Editing an antibody Fv against a GntR family regulatory protein

The starting design is an antibody Fv modelled against a GntR family regulatory protein from Micromonosporaceae, possibly a single domain of it. The Fv sits across the target's N-terminal loop and the neighbouring helices.

Target sequence: MPPRYRYEEIATDLEKRIEAGEFPPGSRLPSRRQLIEQYEVTEPVIDRAMLILRVKGITETLSGVGVYVREDDGGE

Starting design: VH: QVQLVQSGAEVKKPGASVKVSCKASGYTFTKYDINWVRQAPGQGLEWMGEILHLFDVAYYDEKFQGRVTMTRDTSISTAYMELSRLRSDDTAVYYCARTGEYDDVGFEYWGQGTTVTVSS VL: DIQMTQSPSFLSASVGDRVTITCRASQSIDTVLAWYQQKPEKAPKRLIYKASTLASGVPSRFSGSGSGTEFTLTISSLQPEDFATYYCQQADLVLGTFGQGTKLEIK

Predicted complex (target, then binder):
């Protein structure tokens, strides 16, 4: 069985939480610092997890503001 | 049996680019990240970055950001590392590496290394 | 960024000695740490993963311990083939960040 990387587990968990409605479309995700504390990992692990969500089109980053769940407008 | 076989030694001039290949066999290539590590003569191991198995996305150490590109071709189970604007202090042995199985940490499998010499 | 600092950088010892190499992380990495042995002109060989789990085929004289920020690699009775450079690595928390290495030579 291939390994389950920590950044992959975290990305999957965040996606699941978004799908469950914890973070509605257009809402802001917890800060990088909060995610580091919540998952008990380092900044680069969170950065990779967030990169995965962005590449999947689940989130978008507003420079200087934060990371937001993308609106369900078919803009994928 | 897992194997990582790298391309041969390269001699480059300052300012050039080098592209090192790493051909994988013995496992499902698309399920594992590939990491790149270099070692300058007489120096320690230096992690450069990785190409993630998801979406062909790479993550680089900040030291190499802007000069390195890591890619892969899954049809031939091969990963690539390209380093541009070479300097003499880029002279090193370059390794590709893969993690062990689930629950393992670190790099269980290493390529044989590719020597890159940058000299005028 | 996580920095990994090894001590000592250089160690001279005799066959049969017990040696200990220390690795310190700049922030907690739990037990996500590996140890490697590297001989000249060879790729590194993984000895220990998850701080204390012996990799397959590695002699039982090697052992690892620690969690959080302080880790040790111990060789209980040094053999001639153990003279090499040893590296710790913070792994799977993304970076593959290595310590600077500890060269173990014959006294």
């Amino acid at each position: 069985m291939p390994p389950r990387y920590r950044y992959e587990e975290i990305a999957t968990d965040l996606e699941k939480r978004i799908e469950a409605g914890e973070f509605p479309p257009g809402s802001r995700l917890p800060s990088r610092r909060q995610l580091i504390e919540q998952y008990e990992v380092t900044e680069p692990v969170i950065d990779r997890a967030m990169l995965i969500l962005r590449v999947k089109g689940i989130t978008e980053t507003l420079s200087g503001v934060g990371v937001y769940v993308r609106e369900d407008d078919g803009g994928e | 049996q897992v194997q990582l076989v790298q391309s041969g030694a390269e001699v480059k001039k300052p300012g050039a680019s080098v592209k090192v290949s790493c051909k994988a066999s013995g496992y499902t290539f698309t399920k594992y990240d590939i990491n790149w590590v270099r070692q300058a003569p007489g120096q320690g191991l230096e992690w450069m970055g990785e190409i993630l198995h998801l979406f062909d996305v790479a993550y680089y150490d900040e030291k190499f950001q802007g000069r390195v590109t890591m890619t892969r071709d899954t049809s031939i189970s091969t990963a690539y590392m390209e380093l541009s604007r070479l300097r003499s202090d880029d002279t090193a042995v370059y390794y590709c590496a893969r993690t062990g199985e689930y629950d393992d940490v670190g790099f269980e499998y290493w390529g044989q290394g590719t020597t890159v010499t940058v000299s005028s | 960024d996580i920095q990994m600092t090894q001590s000592p950088s250089f160690l001279s010892a005799s066959v049969g000695d017990r040696v200990t190499i220390t690795c310190r992380a700049s922030q907690s990495i739990d037990t996500v740490l590996a140890w490697y042995q590297q001989k000249p002109e060879k790729a590194p060989k993984r000895l220990i993963y998850k701080a204390s789990t012996l990799a397959s085929g590695v002699p039982s004289r090697f052992s690892g311990s620690g969690s959080g920020t302080e880790f040790t690699l111990t060789i209980s009775s040094l053999q001639p083939e153990d003279f090499a450079t040893y590296y710790c690595q913070q792994a799977d928390l993304v970076l593959g960040t290595f310590g600077q290495g500890t060269k173990l030579e014959i006294k």

Binder residues are marked VH or VL and numbered sequentially along each chain. VH D33 hydrogen-bonds to target Y5 and Y7, VH T99 to target Y5, and VH H53 to target E8, while VH E50 forms a salt bridge with target R48. Hydrophobic side chains of CDR-H2 cover target Y7, L51, I52 and V55, and CDR-L3 lies against target P44, V45 and R48. All structures and binding effects here are computed, not measured.

1. The edits VH D33→Y, VH E50→R, VH L54→I and VL S28→T are together predicted to weaken binding and are dropped. The variant cannot be placed reliably, so only the old contacts offer clues. Arginine probably turns the salt bridge with target R48 into a repulsion, and tyrosine may disrupt the aspartate's hydrogen bond to target Y7, but no edit is isolated.

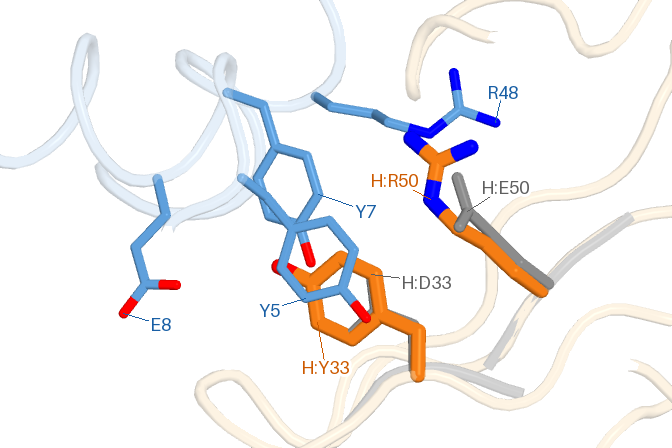
VH D33→Y and E50→R are laid onto the earlier pose near target Y5, Y7, E8 and R48, with old side chains gray, new ones orange and target residues blue. Only one of the repeated predictions is pictured each time, with dashes for its possible hydrogen bonds; the discussion ignores those that don't recur across predictions.

2. Combining VH D33→S, L52→S, E101→L and V105→A lowers predicted affinity, and the starting design stays. Again the placement is uncertain. VH D33 and L52 both meet target Y7, whereas the two CDR-H3 residues make little or no contact, so the short serines may leave that ring poorly held.

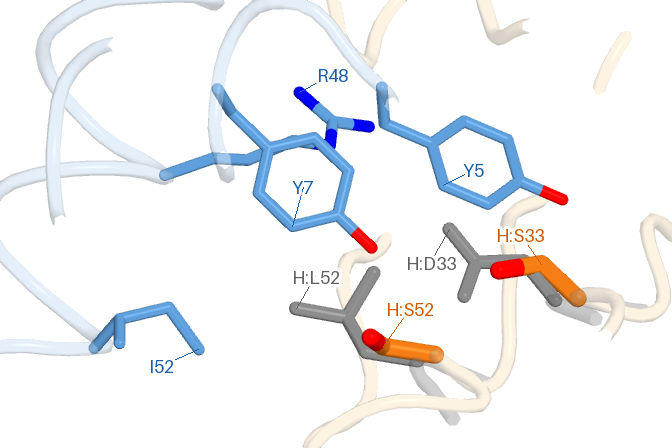
VH D33→S and L52→S are overlaid on the earlier pose beside target Y5, Y7, R48 and I52.

3. VL V94→T, in CDR-L3, leaves predicted affinity about the same and is not kept. Threonine still rests against target R48 and also meets P44, although the backbone hydrogen bond to R48 disappears. Its branched shape resembles valine's, which may explain the tolerance.

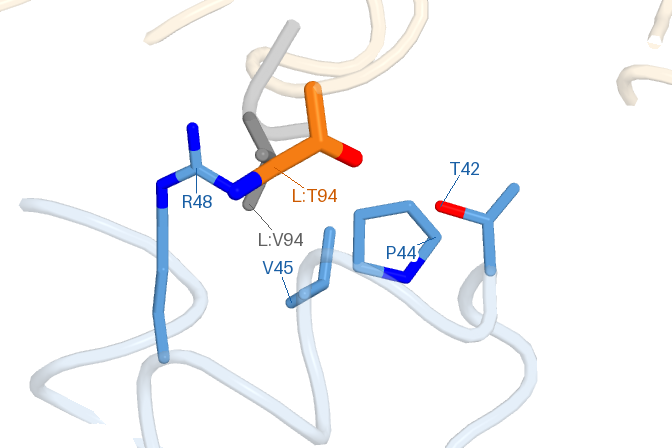
VL V94→T is shown with target T42, P44, V45 and R48.

4. VH Y102→A, in CDR-H3, makes little difference in silico and is set aside. Tyrosine only grazes target M1 through R4, and alanine lies against target P3. The large ring apparently contributes little beside this loop.

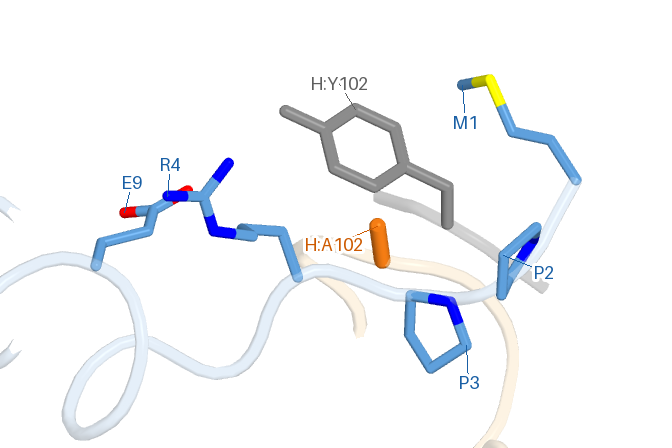
VH Y102→A appears beside target M1, P2, P3 and R4.

5. With VH Y102→R, predicted affinity is essentially unchanged, so tyrosine stays. Arginine contacts target M1 and R4, and its backbone hydrogen-bonds to that of M1. Chain ends are often mobile, which may be why aromatic, small and charged residues fare alike here.

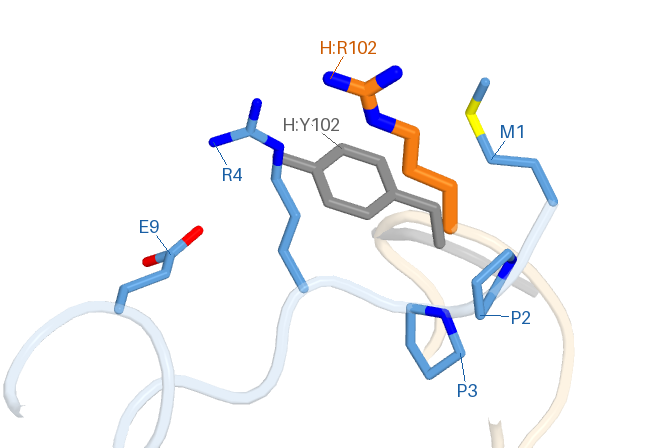
VH Y102→R is drawn with target M1, P2, P3 and R4.

6. VH H53→R, in CDR-H2, is predicted to strengthen binding and gives the best design so far. Arginine keeps histidine's contact with target Y5, reaches target R4, and replaces the hydrogen bond to target E8 with a salt bridge. Pairing a long, positive side chain with that carboxylate is the likely source of the gain.

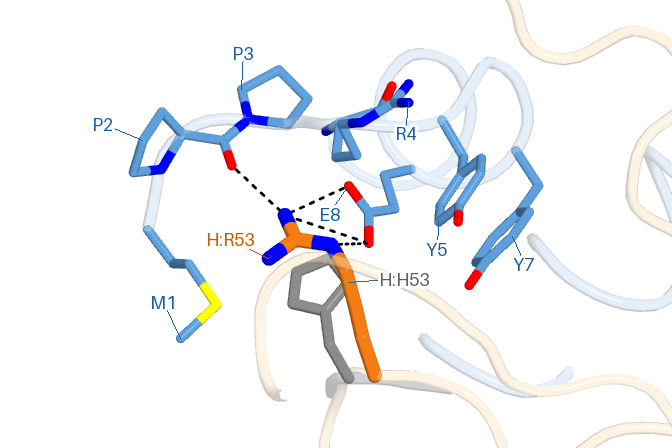
VH H53→R is shown among target R4, Y5, Y7 and E8.

7. VL G96→F, in CDR-L3, underperforms in silico and is discarded. Glycine has no consistent target contact, and phenylalanine merely brushes target R48. The contacts do not explain the loss, though the loop may need glycine's small size or flexibility.

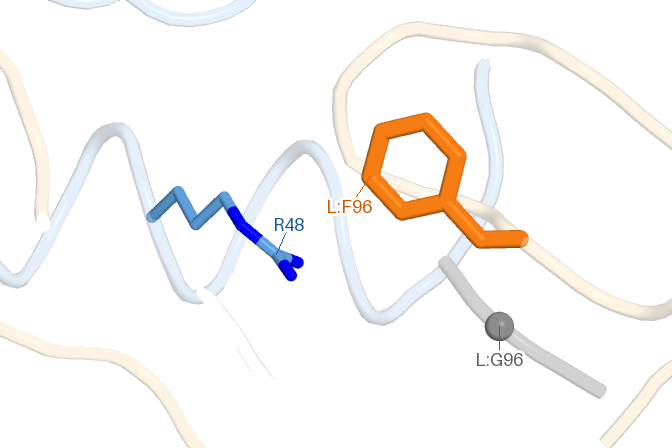
VL G96→F appears with target R48.

8. This step joins VH F55→Y and V57→A with VL L93→Y and V94→T. Predicted affinity rises, and all four are carried forward. VH Y55 keeps the contacts with target I52, V55 and K56, while VH A57 retains target L51 but loses V55. VL Y93 lies against target R6 and V45, whereas leucine meets Y5 in the preceding design. VL T94 exchanges target Y7, P44, V45 and R48 for Y5, and VL D92 gains target T42. A resettling of CDR-L3 may help, but no single edit can be credited.

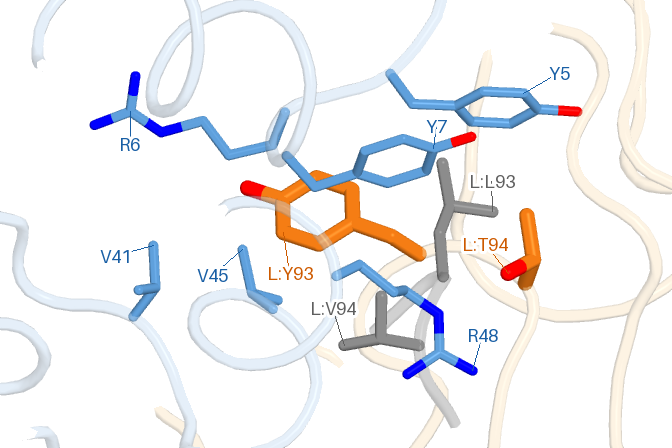
VL V94→T and L93→Y are shown near target Y5, R6, V45 and R48, with the old binder laid onto the new pose.

9. VH L52→Y, in CDR-H2, roughly matches the best design so far in silico and is not adopted. Leucine touches only target Y7, while tyrosine adds L51, I52 and a hydrogen bond to the R48 backbone. Other contacts shift too, with VH A57 losing target L51. The cost of burying a polar hydroxyl may offset the broader packing.

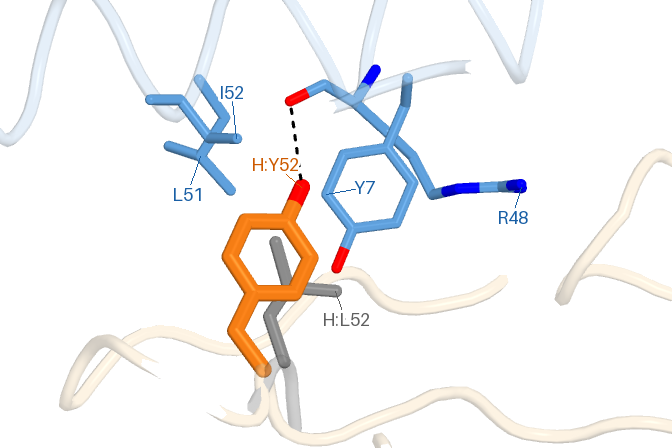
VH L52→Y is drawn with target Y7, R48, L51 and I52.

10. Reversing an earlier edit with VH A57→V leaves predicted affinity level, and alanine remains. Valine regains target V55 alongside L51, and VH Y59 also reaches L51. Either small hydrophobic residue seems adequate, so alanine is unlikely to account for the gain in step 8.

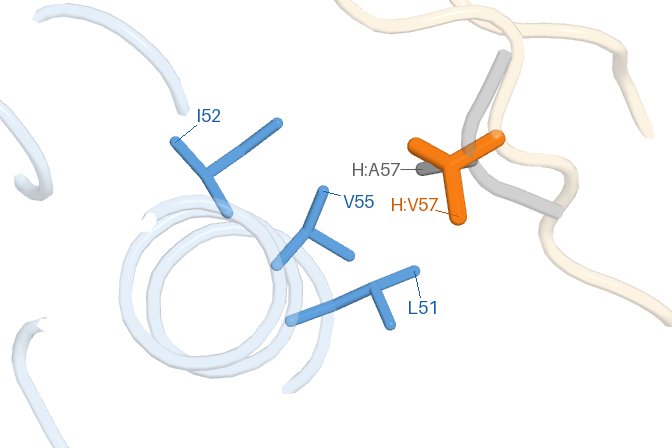
VH A57→V appears beside target L51, I52 and V55.

11. VL Y93→F is predicted to weaken binding, so tyrosine is retained. Phenylalanine keeps target R6 and V45 and adds R4 and Y5, while VL L95 trades its contact with target P44 for a backbone hydrogen bond to target R48. The hydroxyl may help position CDR-L3, but it shows no hydrogen bond to the target, and the cause remains unclear.

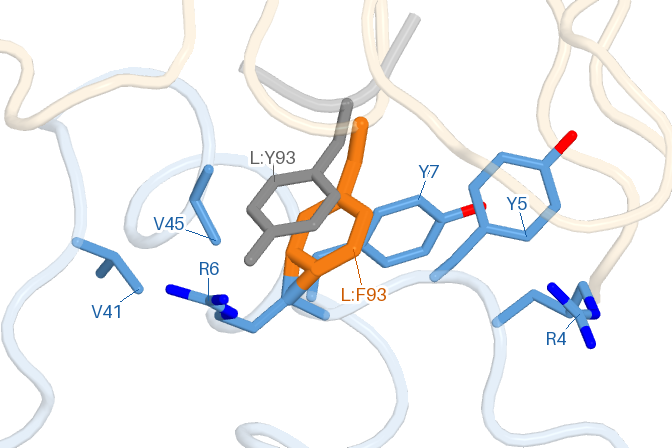
VL Y93→F is shown with target R4, Y5, R6 and V45.

12. VH K31→D, in CDR-H1, and VL A91→G, in CDR-L3, together outperform the best design so far in silico, and both are kept. Lysine and aspartate alike only skim target R4 and Y5, and neither residue at VL 91 makes lasting contact. Elsewhere, VH D104 loses target Y5 and VL L95 loses target P44, so direct contacts do not explain the gain. A negative charge near target R4 could help, as could a more flexible CDR-L3.

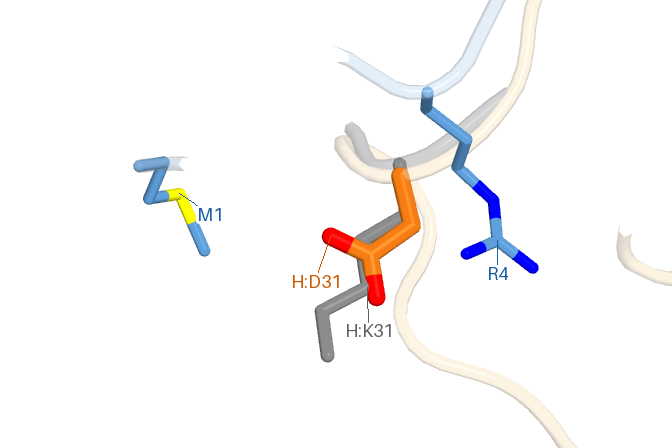
VH K31→D is drawn near target M1 and R4.

13. With VH D31→G, Y32→W and R53→E plus VL I29→Y, predicted affinity falls sharply, and none is kept. VH E53 loses target Y5 and the salt bridge to target E8, whose charge it now shares. VH G31 makes no regular contact, and VH W32 only grazes target Y5. VL Y29 reaches target V41 and T42, while VH Y55 leaves target V55 and K56 for E8. The charge reversal is a plausible cause, given step 6, but the other edits may contribute.

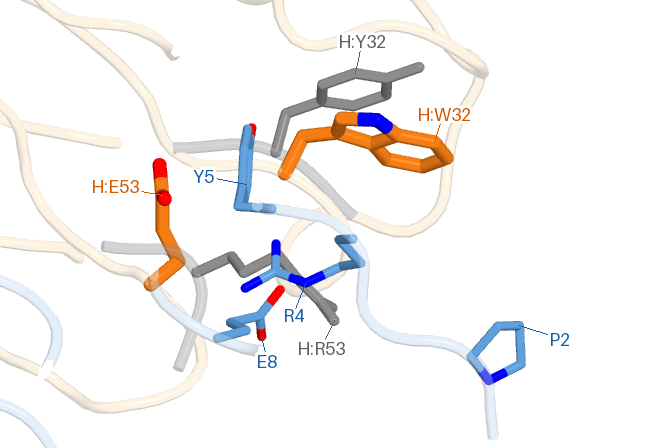
VH R53→E and Y32→W appear with target P2, R4, Y5 and E8.

14. VH D33→E, in CDR-H1, lowers predicted affinity, and aspartate stays. Glutamate still touches target Y5 and Y7 and hydrogen-bonds to Y7, but the backbone hydrogen bond to Y5 is lost. The extra methylene also brings its charge close to target E8, suggesting that the shorter acid fits with less repulsion.

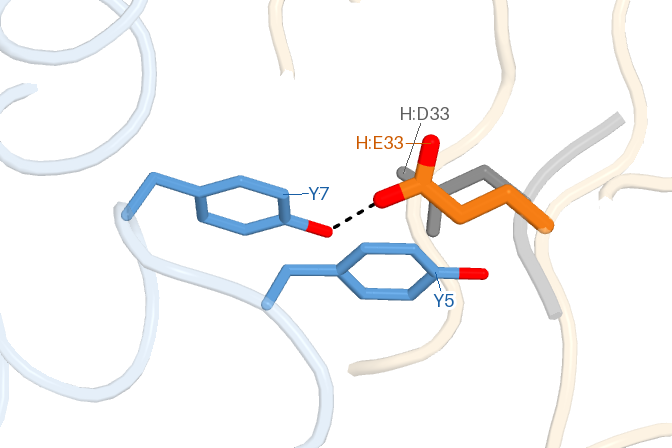
VH D33→E is shown beside target Y5 and Y7.

15. Pairing VH Y32→W with VH A58→Y is predicted to weaken binding greatly, and both are dropped. Where tyrosine lightly touches target Y5, tryptophan lies against target M1, P2 and P3, and VH D33 now comes close to the like-charged target E8. VH 58, in CDR-H2, hardly meets target L51 in either form. Tryptophan may displace CDR-H1, which would also fit step 13, but it is not tested alone.

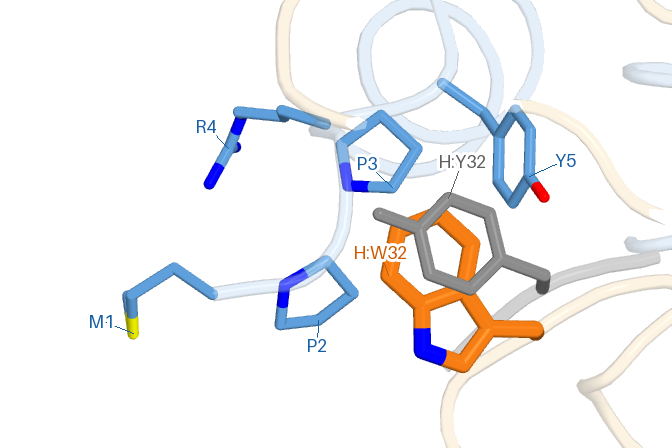
VH Y32→W is drawn with target M1 through Y5.

16. VH L52→F raises predicted affinity and is kept. Phenylalanine extends leucine's contact with target Y7 to R48, L51 and I52. VH R53 gains a hydrogen bond to the backbone of target P2, while VH L54 and A57 lose target E8 and L51, respectively. Tyrosine reaches the same patch without benefit in step 9, so this largely nonpolar site appears to prefer a ring with no hydroxyl.

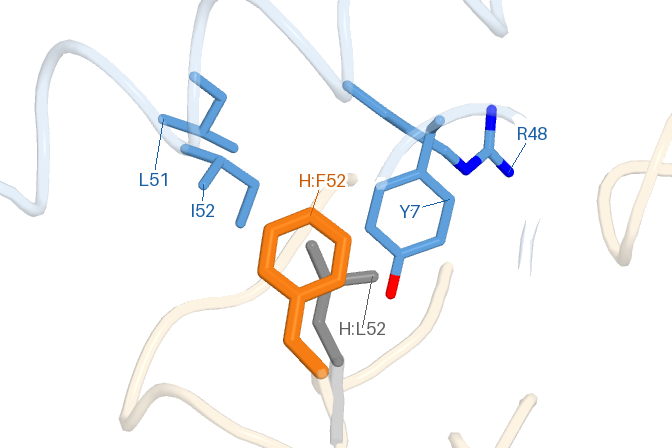
VH L52→F appears among target Y7, R48, L51 and I52.

The overall best design carries VH K31→D, L52→F, H53→R, F55→Y and V57→A, with VL A91→G, L93→Y and V94→T. It far outperforms the starting design in silico, and its interface is predicted with moderate confidence.

Final design: VH: QVQLVQSGAEVKKPGASVKVSCKASGYTFTDYDINWVRQAPGQGLEWMGEIFRLYDAAYYDEKFQGRVTMTRDTSISTAYMELSRLRSDDTAVYYCARTGEYDDVGFEYWGQGTTVTVSS VL: DIQMTQSPSFLSASVGDRVTITCRASQSIDTVLAWYQQKPEKAPKRLIYKASTLASGVPSRFSGSGSGTEFTLTISSLQPEDFATYYCQQGDYTLGTFGQGTKLEIK

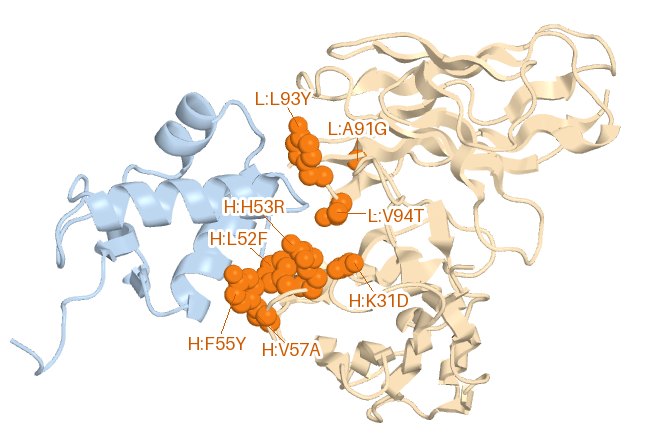
The whole final complex shows the target in pale blue, the binder in pale orange and the side chains that differ from the start as orange spheres.

Against this target, the predictions favor a hydrophobic centre bordered by matched charges. Phenylalanine at VH 52 covers target Y7, R48, L51 and I52, and an aromatic ring at VH 55 extends the cover to target V55 and K56. Around them, arginine at VH 53 pairs with target E8, and a short acid at VH 33 holds target Y5 and Y7. VH E50 pairs with target R48, though its contribution is never isolated. Tyrosine is favored over phenylalanine at VL 93, even though it is not among the final model's contacts, while VH 57 and 102 tolerate the alternatives tried.

The predictions disfavor a longer acid at VH 33 and a bulky ring at VL 96. On the less direct evidence of combined edits, they also disfavor charge reversal at VH 50 or 53 and tryptophan at VH 32. Added contacts alone, especially at the target's N-terminal tip, do not reliably raise predicted affinity.